# Side-chain replacements in a minibinder for CcmO

The target was the BMC domain of the carboxysome assembly protein CcmO from Synechococcus sp.

Target sequence: ALGVICTRSFPAVVGTADMMLKSADVTLIGYEKTGSGFCTAIIRGGYADIKLALEAGVATARQFEQYVSSTILPRPQGNLEAVLP

Starting binder sequence: GEFLPPQGFEVNLPKDASKEERKEARKAVLRHAYILAKILSKENGLPFKPLSDFDGPEGLLLEIDGKTFIAVIVGEKYIDDKKMYWFVVKRINN

Predicted complex (target, then binder):
Amino acid sequence: ALGVICTRSFPAVVGTADMMLKSADVTLIGYEKTGSGFCTAIIRGGYADIKLALEAGVATARQFEQYVSSTILPRPQGNLEAVLP
Amino acid sequence: GEFLPPQGFEVNLPKDASKEERKEARKAVLRHAYILAKILSKENGLPFKPLSDFDGPEGLLLEIDGKTFIAVIVGEKYIDDKKMYWFVVKRINN
């Protein structure tokens, strides 16, 4: 599963990712900058670990007053049927 | 067909938020949708590029594996004093 969390600044997303890594058995895949200052961290792990990590990450981002959104992608393949001819 | 079926997005947006704050929230939803589509495309080895500027609140056109998709908000509702949006990334024939 993938977990994705977005904050309004890079320092906030880094602090948020640190807390997620400490709170569950997840791996940081990386960061994406979305523009307008929004920053996103991506984590990978088992579904239960992703849920725990994101709960901790959301709490941390809210404490920074920087939380924007978060999403769990249980099966990150997407709907590949949509890209067929 | 849907590259992403409906996804939830929570924003800290008060019920008395201004029109401008609401537009910014919708842009954040669409920026998030763009990132999810980009991540999923990369995970599946699919060519990915945006087709429109990212400044509008109504939708974002994307090209994934040579096909045209739109990231669009399909619903919104206040739940427990939080604003929930739902978005999809779906194929269109243009």

Nothing here was measured in an experiment: all structures and binding effects were predicted by computer.

## 1. N44L

Asn44, on the binder's first helix, hydrogen-bonded to the backbone of target Gln77 and touched target Leu80. Replacing it with leucine was predicted to be harmless, and the starting design remained the baseline. Leucine cannot make that side-chain bond, but in a shifted pose it lay against target Gly78 and Leu80. Nonpolar contact may have made up for the loss.

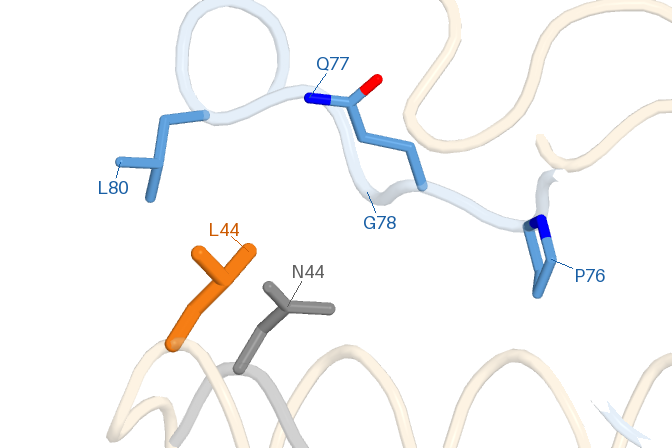
N44L, with the old side chain in gray, the new one in orange, and target Pro76, Gln77, Gly78 and Leu80 in blue. Here and below, any dashes link polar atoms that lie close in one sampled model; some don't hold up in repeat predictions, and the text doesn't count them.

## 2. L36W/N44Y

This mutant changed Asn44 again, along with binder Leu36, which rested against target Val4 and Leu73. It was less likely to bind, by the model, and was dropped. No reliable pose emerged, so there were no new contacts to inspect. The bulky rings may have crowded the helix against the target, though neither replacement could be blamed alone.

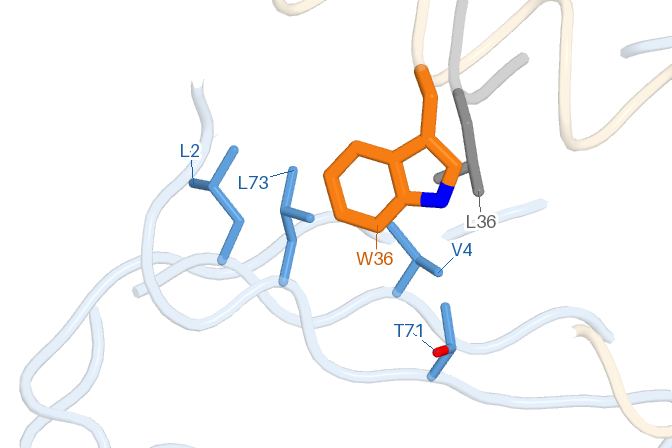
L36W, shown with target Leu2, Val4, Thr71 and Leu73.

## 3. R31N/D65N

Binder Arg31, on the helix, touched target Thr34 and hydrogen-bonded to its backbone, while binder Asp65, in a loop, touched target Val83. The mutant was predicted to bind more tightly and became the baseline.

Asn31 hydrogen-bonded to the side chain of target Thr34 and also reached target Phe38. Asn65 added a bond to the backbone of target Val83, plausibly because an amide can donate a hydrogen bond where a carboxylate cannot. Either replacement, or both, could have supplied the gain.

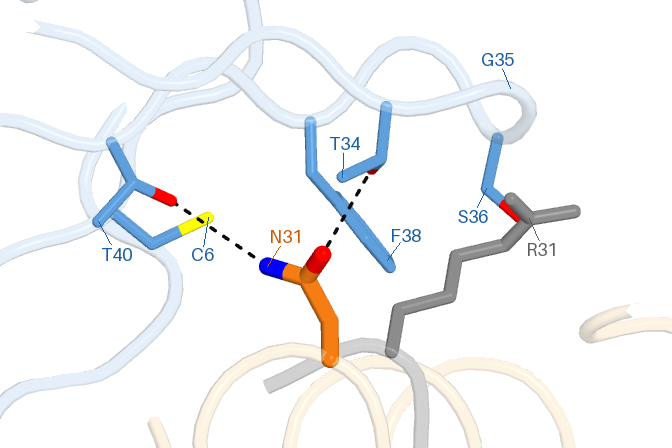
R31N among target Cys6, Thr34, Gly35, Ser36, Phe38 and Thr40.

## 4. E10Q

In the baseline, Glu10 on the binder's first strand formed a salt bridge with target Arg62 and paired its backbone with that of target Ser70. Glutamine came out behind in the prediction and was not kept. Gln10 only grazed target Ser69 and Ser70, and nearby binder Asn12 lost its bonds to the backbone of target Tyr67 and Val68. The cost may therefore have come from a loosening of the whole strand.

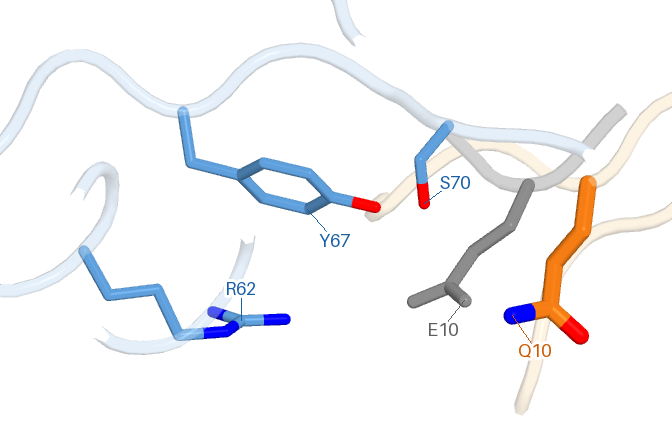
E10Q beside target Arg62, Tyr67 and Ser70.

## 5. N12V/K27V

Binder Asn12, just past the first strand, hydrogen-bonded to target Arg62 and the backbone of target Tyr67, and paired backbones with target Val68. Binder Lys27, on the helix, only brushed target Ser36 and Phe38. The double replacement was predicted to be harmful and was discarded.

Val12 kept the backbone pairing but lost the side-chain bonds, and binder Glu10 lost its salt bridge. Val27 stayed as peripheral as the lysine had been. That pattern pointed toward position 12, although no mutant isolated it.

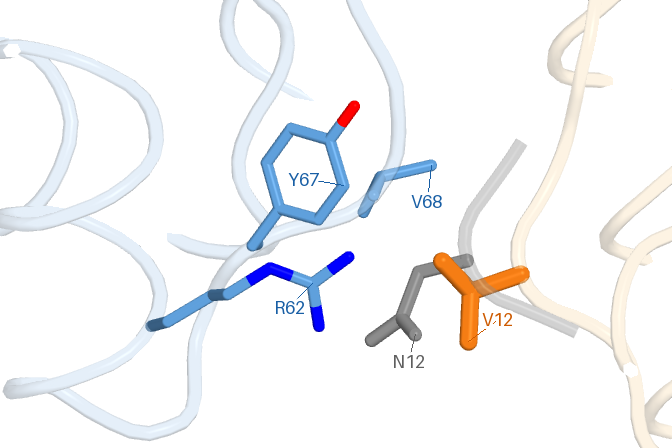
N12V with target Arg62, Tyr67 and Val68.

## 6. I35V

Binder Ile35 sat on the helix against target Glu32, Thr40 and Ile42. With valine, one carbon smaller, the design was more likely to bind, by the model, and became the baseline. Val35 touched the same residues, while binder Lys27 gained contact with target Phe38 and binder Phe54 with target Thr34. The smaller side chain may have let its surroundings settle closer.

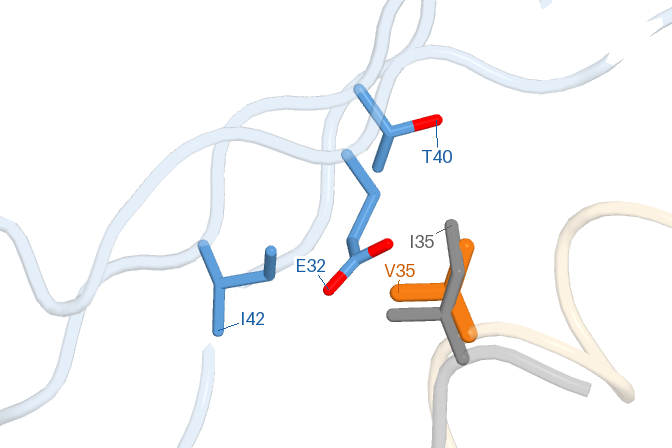
I35V facing target Glu32, Thr40 and Ile42.

## 7. F3S/F69Y

Phe3, in the binder's N-terminal loop, touched target Gly78 and Val83 and paired backbones with target Asn79. Phe69, on the binder's fourth strand, lay against target Ala82 and Val83. The mutant came out level in the prediction, so the baseline stood.

Ser3 made only glancing contact with target Pro85, whereas Tyr69 met target Leu84 and Pro85 and bonded to the latter's backbone. Binder Gln7 also gained hydrogen bonds to target Thr71 and Ile72. Gains and losses apparently balanced.

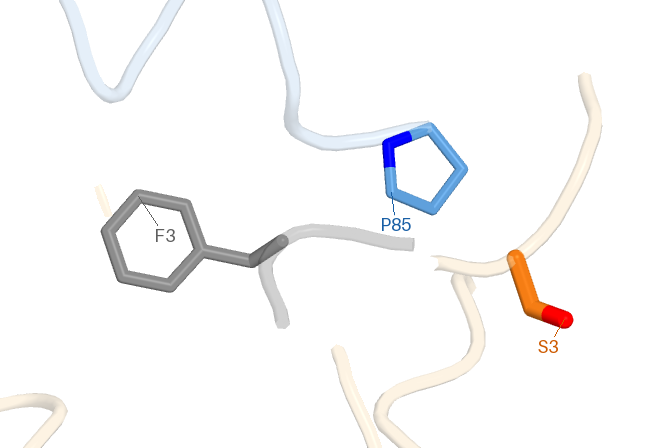
F3S near target Pro85, with the old binder superimposed on the new pose.

## 8. F3H/F9V

Binder Phe3, still beside target Gly78, Asn79 and Val83, was now replaced together with Phe9, a first-strand residue touching target Ser69 and Thr71. This mutant was predicted to bind far more tightly and became the baseline.

His3 had no consistent partner, and Val9 only skimmed target Ser69 to Thr71. However, binder Leu4 reached target Asn79, and binder Gln7 bonded to target Thr71 and the backbone of Ile72. Valine suits β-strands, and shedding the rings may have helped this segment lie along the target. The Gln7 bonds had also appeared in mutant 7 without a net gain, so they were an incomplete explanation, and neither replacement was tested alone.

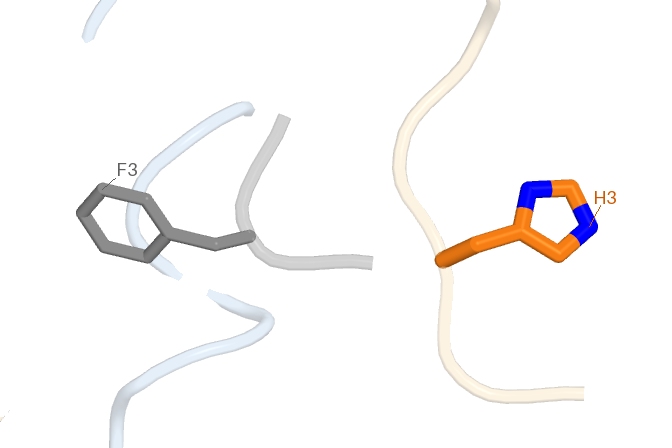
F3H, with the old binder superimposed on the new pose and no target residue near enough to draw.

## 9. V35I

Binder Val35, against target Glu32, Thr40 and Ile42, was changed back to isoleucine. Predicted binding was about the same, and valine stayed. Ile35 kept those partners, while binder Leu40 gained contact with target Leu73. Valine's earlier advantage seemed to depend on the rest of the design, which had since changed at positions 3 and 9.

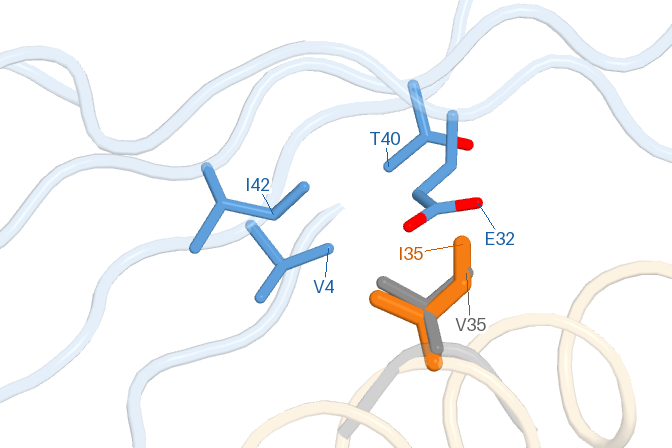
V35I with target Val4, Glu32, Thr40 and Ile42.

## 10. I64M

Ile64, on the binder's third strand, had no persistent target contact in this baseline. Methionine was predicted to be harmless but was not carried forward. Its longer side chain reached target Val83, and binder Asn65 bonded to that residue's backbone. These additions were perhaps too peripheral to matter.

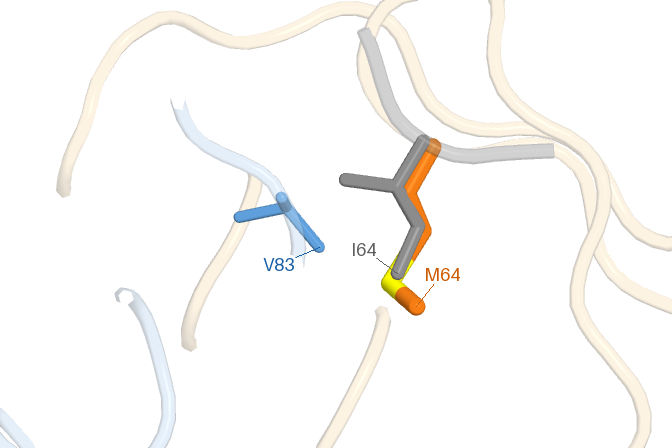
I64M next to target Val83.

## 11. E10T

Binder Glu10 now had a hydrogen bond to target Tyr67, besides its salt bridge to Arg62 and backbone pairing with Ser70. Threonine came out even in the prediction, leaving the baseline unchanged.

Thr10 kept only the backbone pairing, so the salt bridge looked dispensable. Glutamine had lost that pairing too, which suggested that strand geometry mattered more than charge. Threonine's branched side chain favors an extended backbone and may have preserved it.

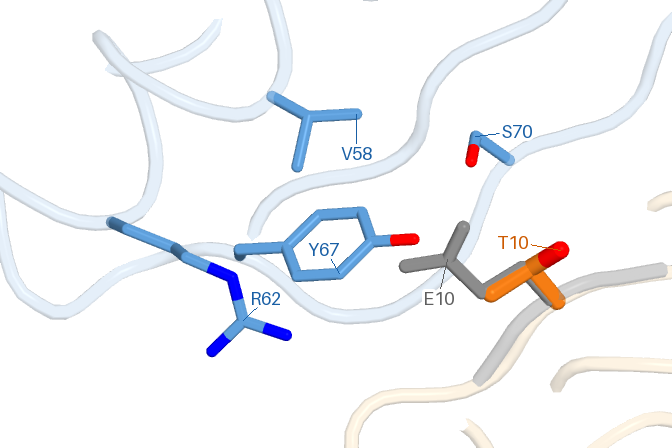
E10T alongside target Val58, Arg62, Tyr67 and Ser70.

## 12. K23E

Binder Lys23 lay on the helix without a regular partner on the target. Reversing its charge made no real difference to predicted binding, and lysine was retained. Glu23 found no partner either, so the position was probably too remote for its charge to count.

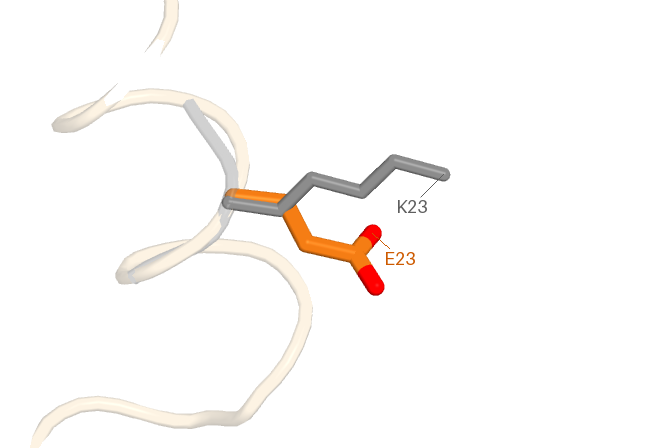
K23E, with no target residue close enough to show.

## 13. N31Q

Binder Asn31 hydrogen-bonded to target Thr34 and Thr40 and leaned on target Phe38. The glutamine mutant was predicted to bind more weakly and was set aside. Gln31 still engaged Thr34 and Phe38 but lost Thr40, while binder Lys27 parted from target Phe38 and binder Leu36 from target Val4. The extra methylene may have nudged the helix out of place.

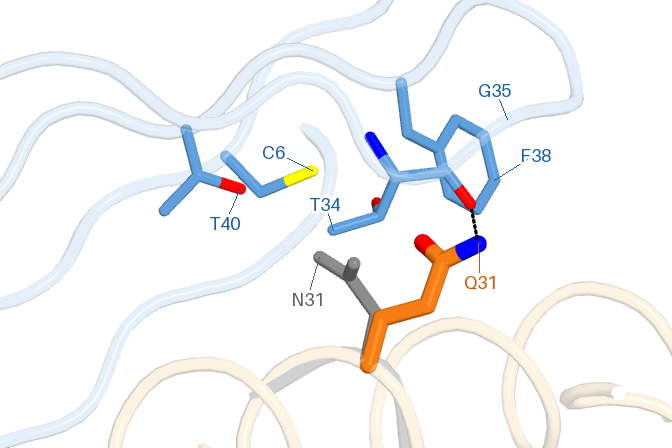
N31Q among target Cys6, Thr34, Gly35, Phe38 and Thr40.

## 14. H32S

Binder His32, on the helix, touched target Val4, Ser69, Ser70 and Thr71, and hydrogen-bonded to Ser69. Serine came out slightly ahead in the prediction and entered the baseline. Ser32 only brushed target Ser69 and Thr71, and nothing was gained elsewhere, so the contacts did not explain the small improvement. Relief of mild crowding was one possibility.

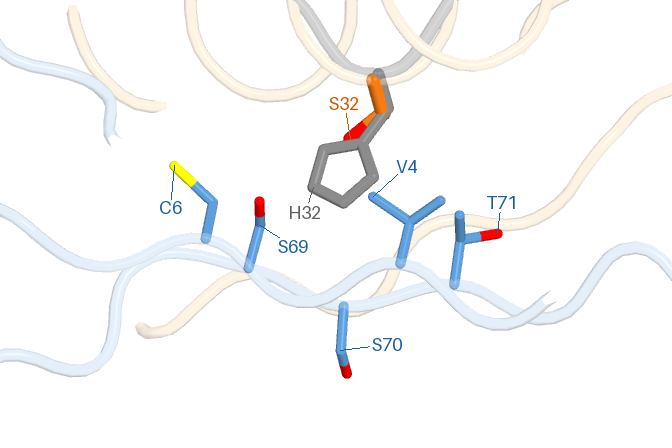
H32S opposite target Val4, Cys6, Ser69, Ser70 and Thr71.

## 15. Q7N

Gln7, on the binder's first strand, hydrogen-bonded to target Thr71 and the backbone of target Ile72. With asparagine, the design was about as likely to bind, by the model, and glutamine stayed. The shorter Asn7 lost those bonds, but binder Ser32 picked up one to target Thr71, which may have compensated.

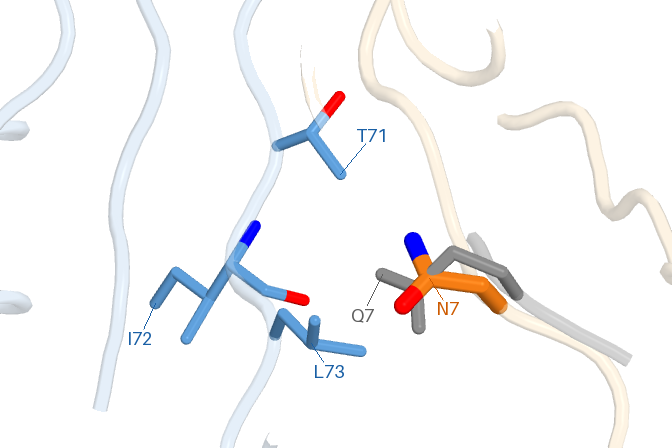
Q7N beside target Thr71, Ile72 and Leu73.

## 16. N31V

Binder Asn31, with its bonds to target Thr34 and Thr40 and its contact with Phe38, was replaced by valine. The change was predicted to be harmless, and the baseline held. Val31 kept only the Phe38 contact, while binder Glu24 also reached that ring and binder Phe54 left it. Because nonpolar valine was tolerated where the longer glutamine was not, compact size seemed more important here than hydrogen bonding.

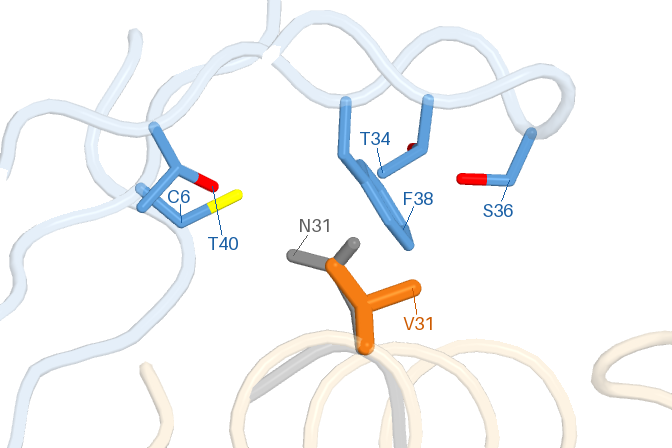
N31V with target Cys6, Thr34, Ser36, Phe38 and Thr40.

## What the predictions favored

The best design was mutant 14, carrying F3H/F9V/R31N/H32S/I35V/D65N. It was predicted to bind far more tightly than the starting design, with a confidently modelled interface.

Final binder sequence: GEHLPPQGVEVNLPKDASKEERKEARKAVLNSAYVLAKILSKENGLPFKPLSDFDGPEGLLLEINGKTFIAVIVGEKYIDDKKMYWFVVKRINN

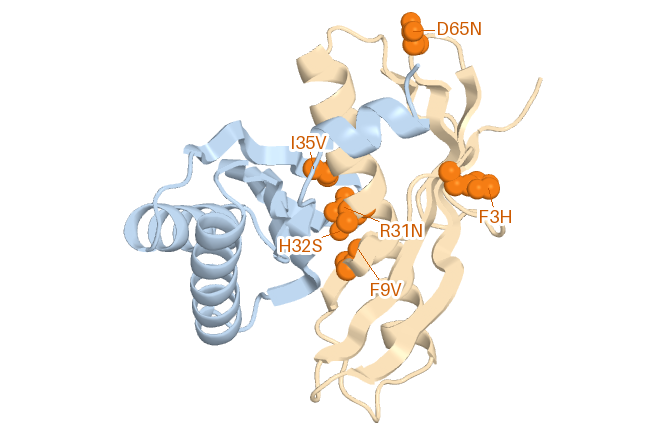
The final complex, with the target in pale blue, the binder in pale orange and the side chains that differ from the start as orange spheres.

The predictions favored a helix with aliphatic side chains on the target's hydrophobic surface. Binder Val35 and Ile39 shared target Ile42, binder Leu36 met target Val4 and Leu73, and binder Leu40 met target Leu2 and Pro76. Salt bridges ran alongside, from binder Lys38 to target Glu32 and from binder Glu43 to target Arg44, though neither was varied. Compact residues suited this helix: asparagine or valine at 31, serine by a slight margin at 32, and valine at 35, where isoleucine later did as well.

The other main anchor was the binder's first strand and the loop after it, with positions 10 and 12 pairing backbones with target Ser70 and Val68. The model accepted glutamate or threonine at 10 and either amide at 7, and the best design kept a hydrogen-bonding asparagine at 12. Its largest predicted gain came from exchanging the phenylalanines at 3 and 9 for histidine and valine together.

The changes to avoid, by these predictions, were glutamine at binder position 10 or 31, the bulky pair L36W/N44Y, and N12V/K27V. Overall, the model favored a close fit and intact backbone pairing over larger side chains that simply touched more of CcmO.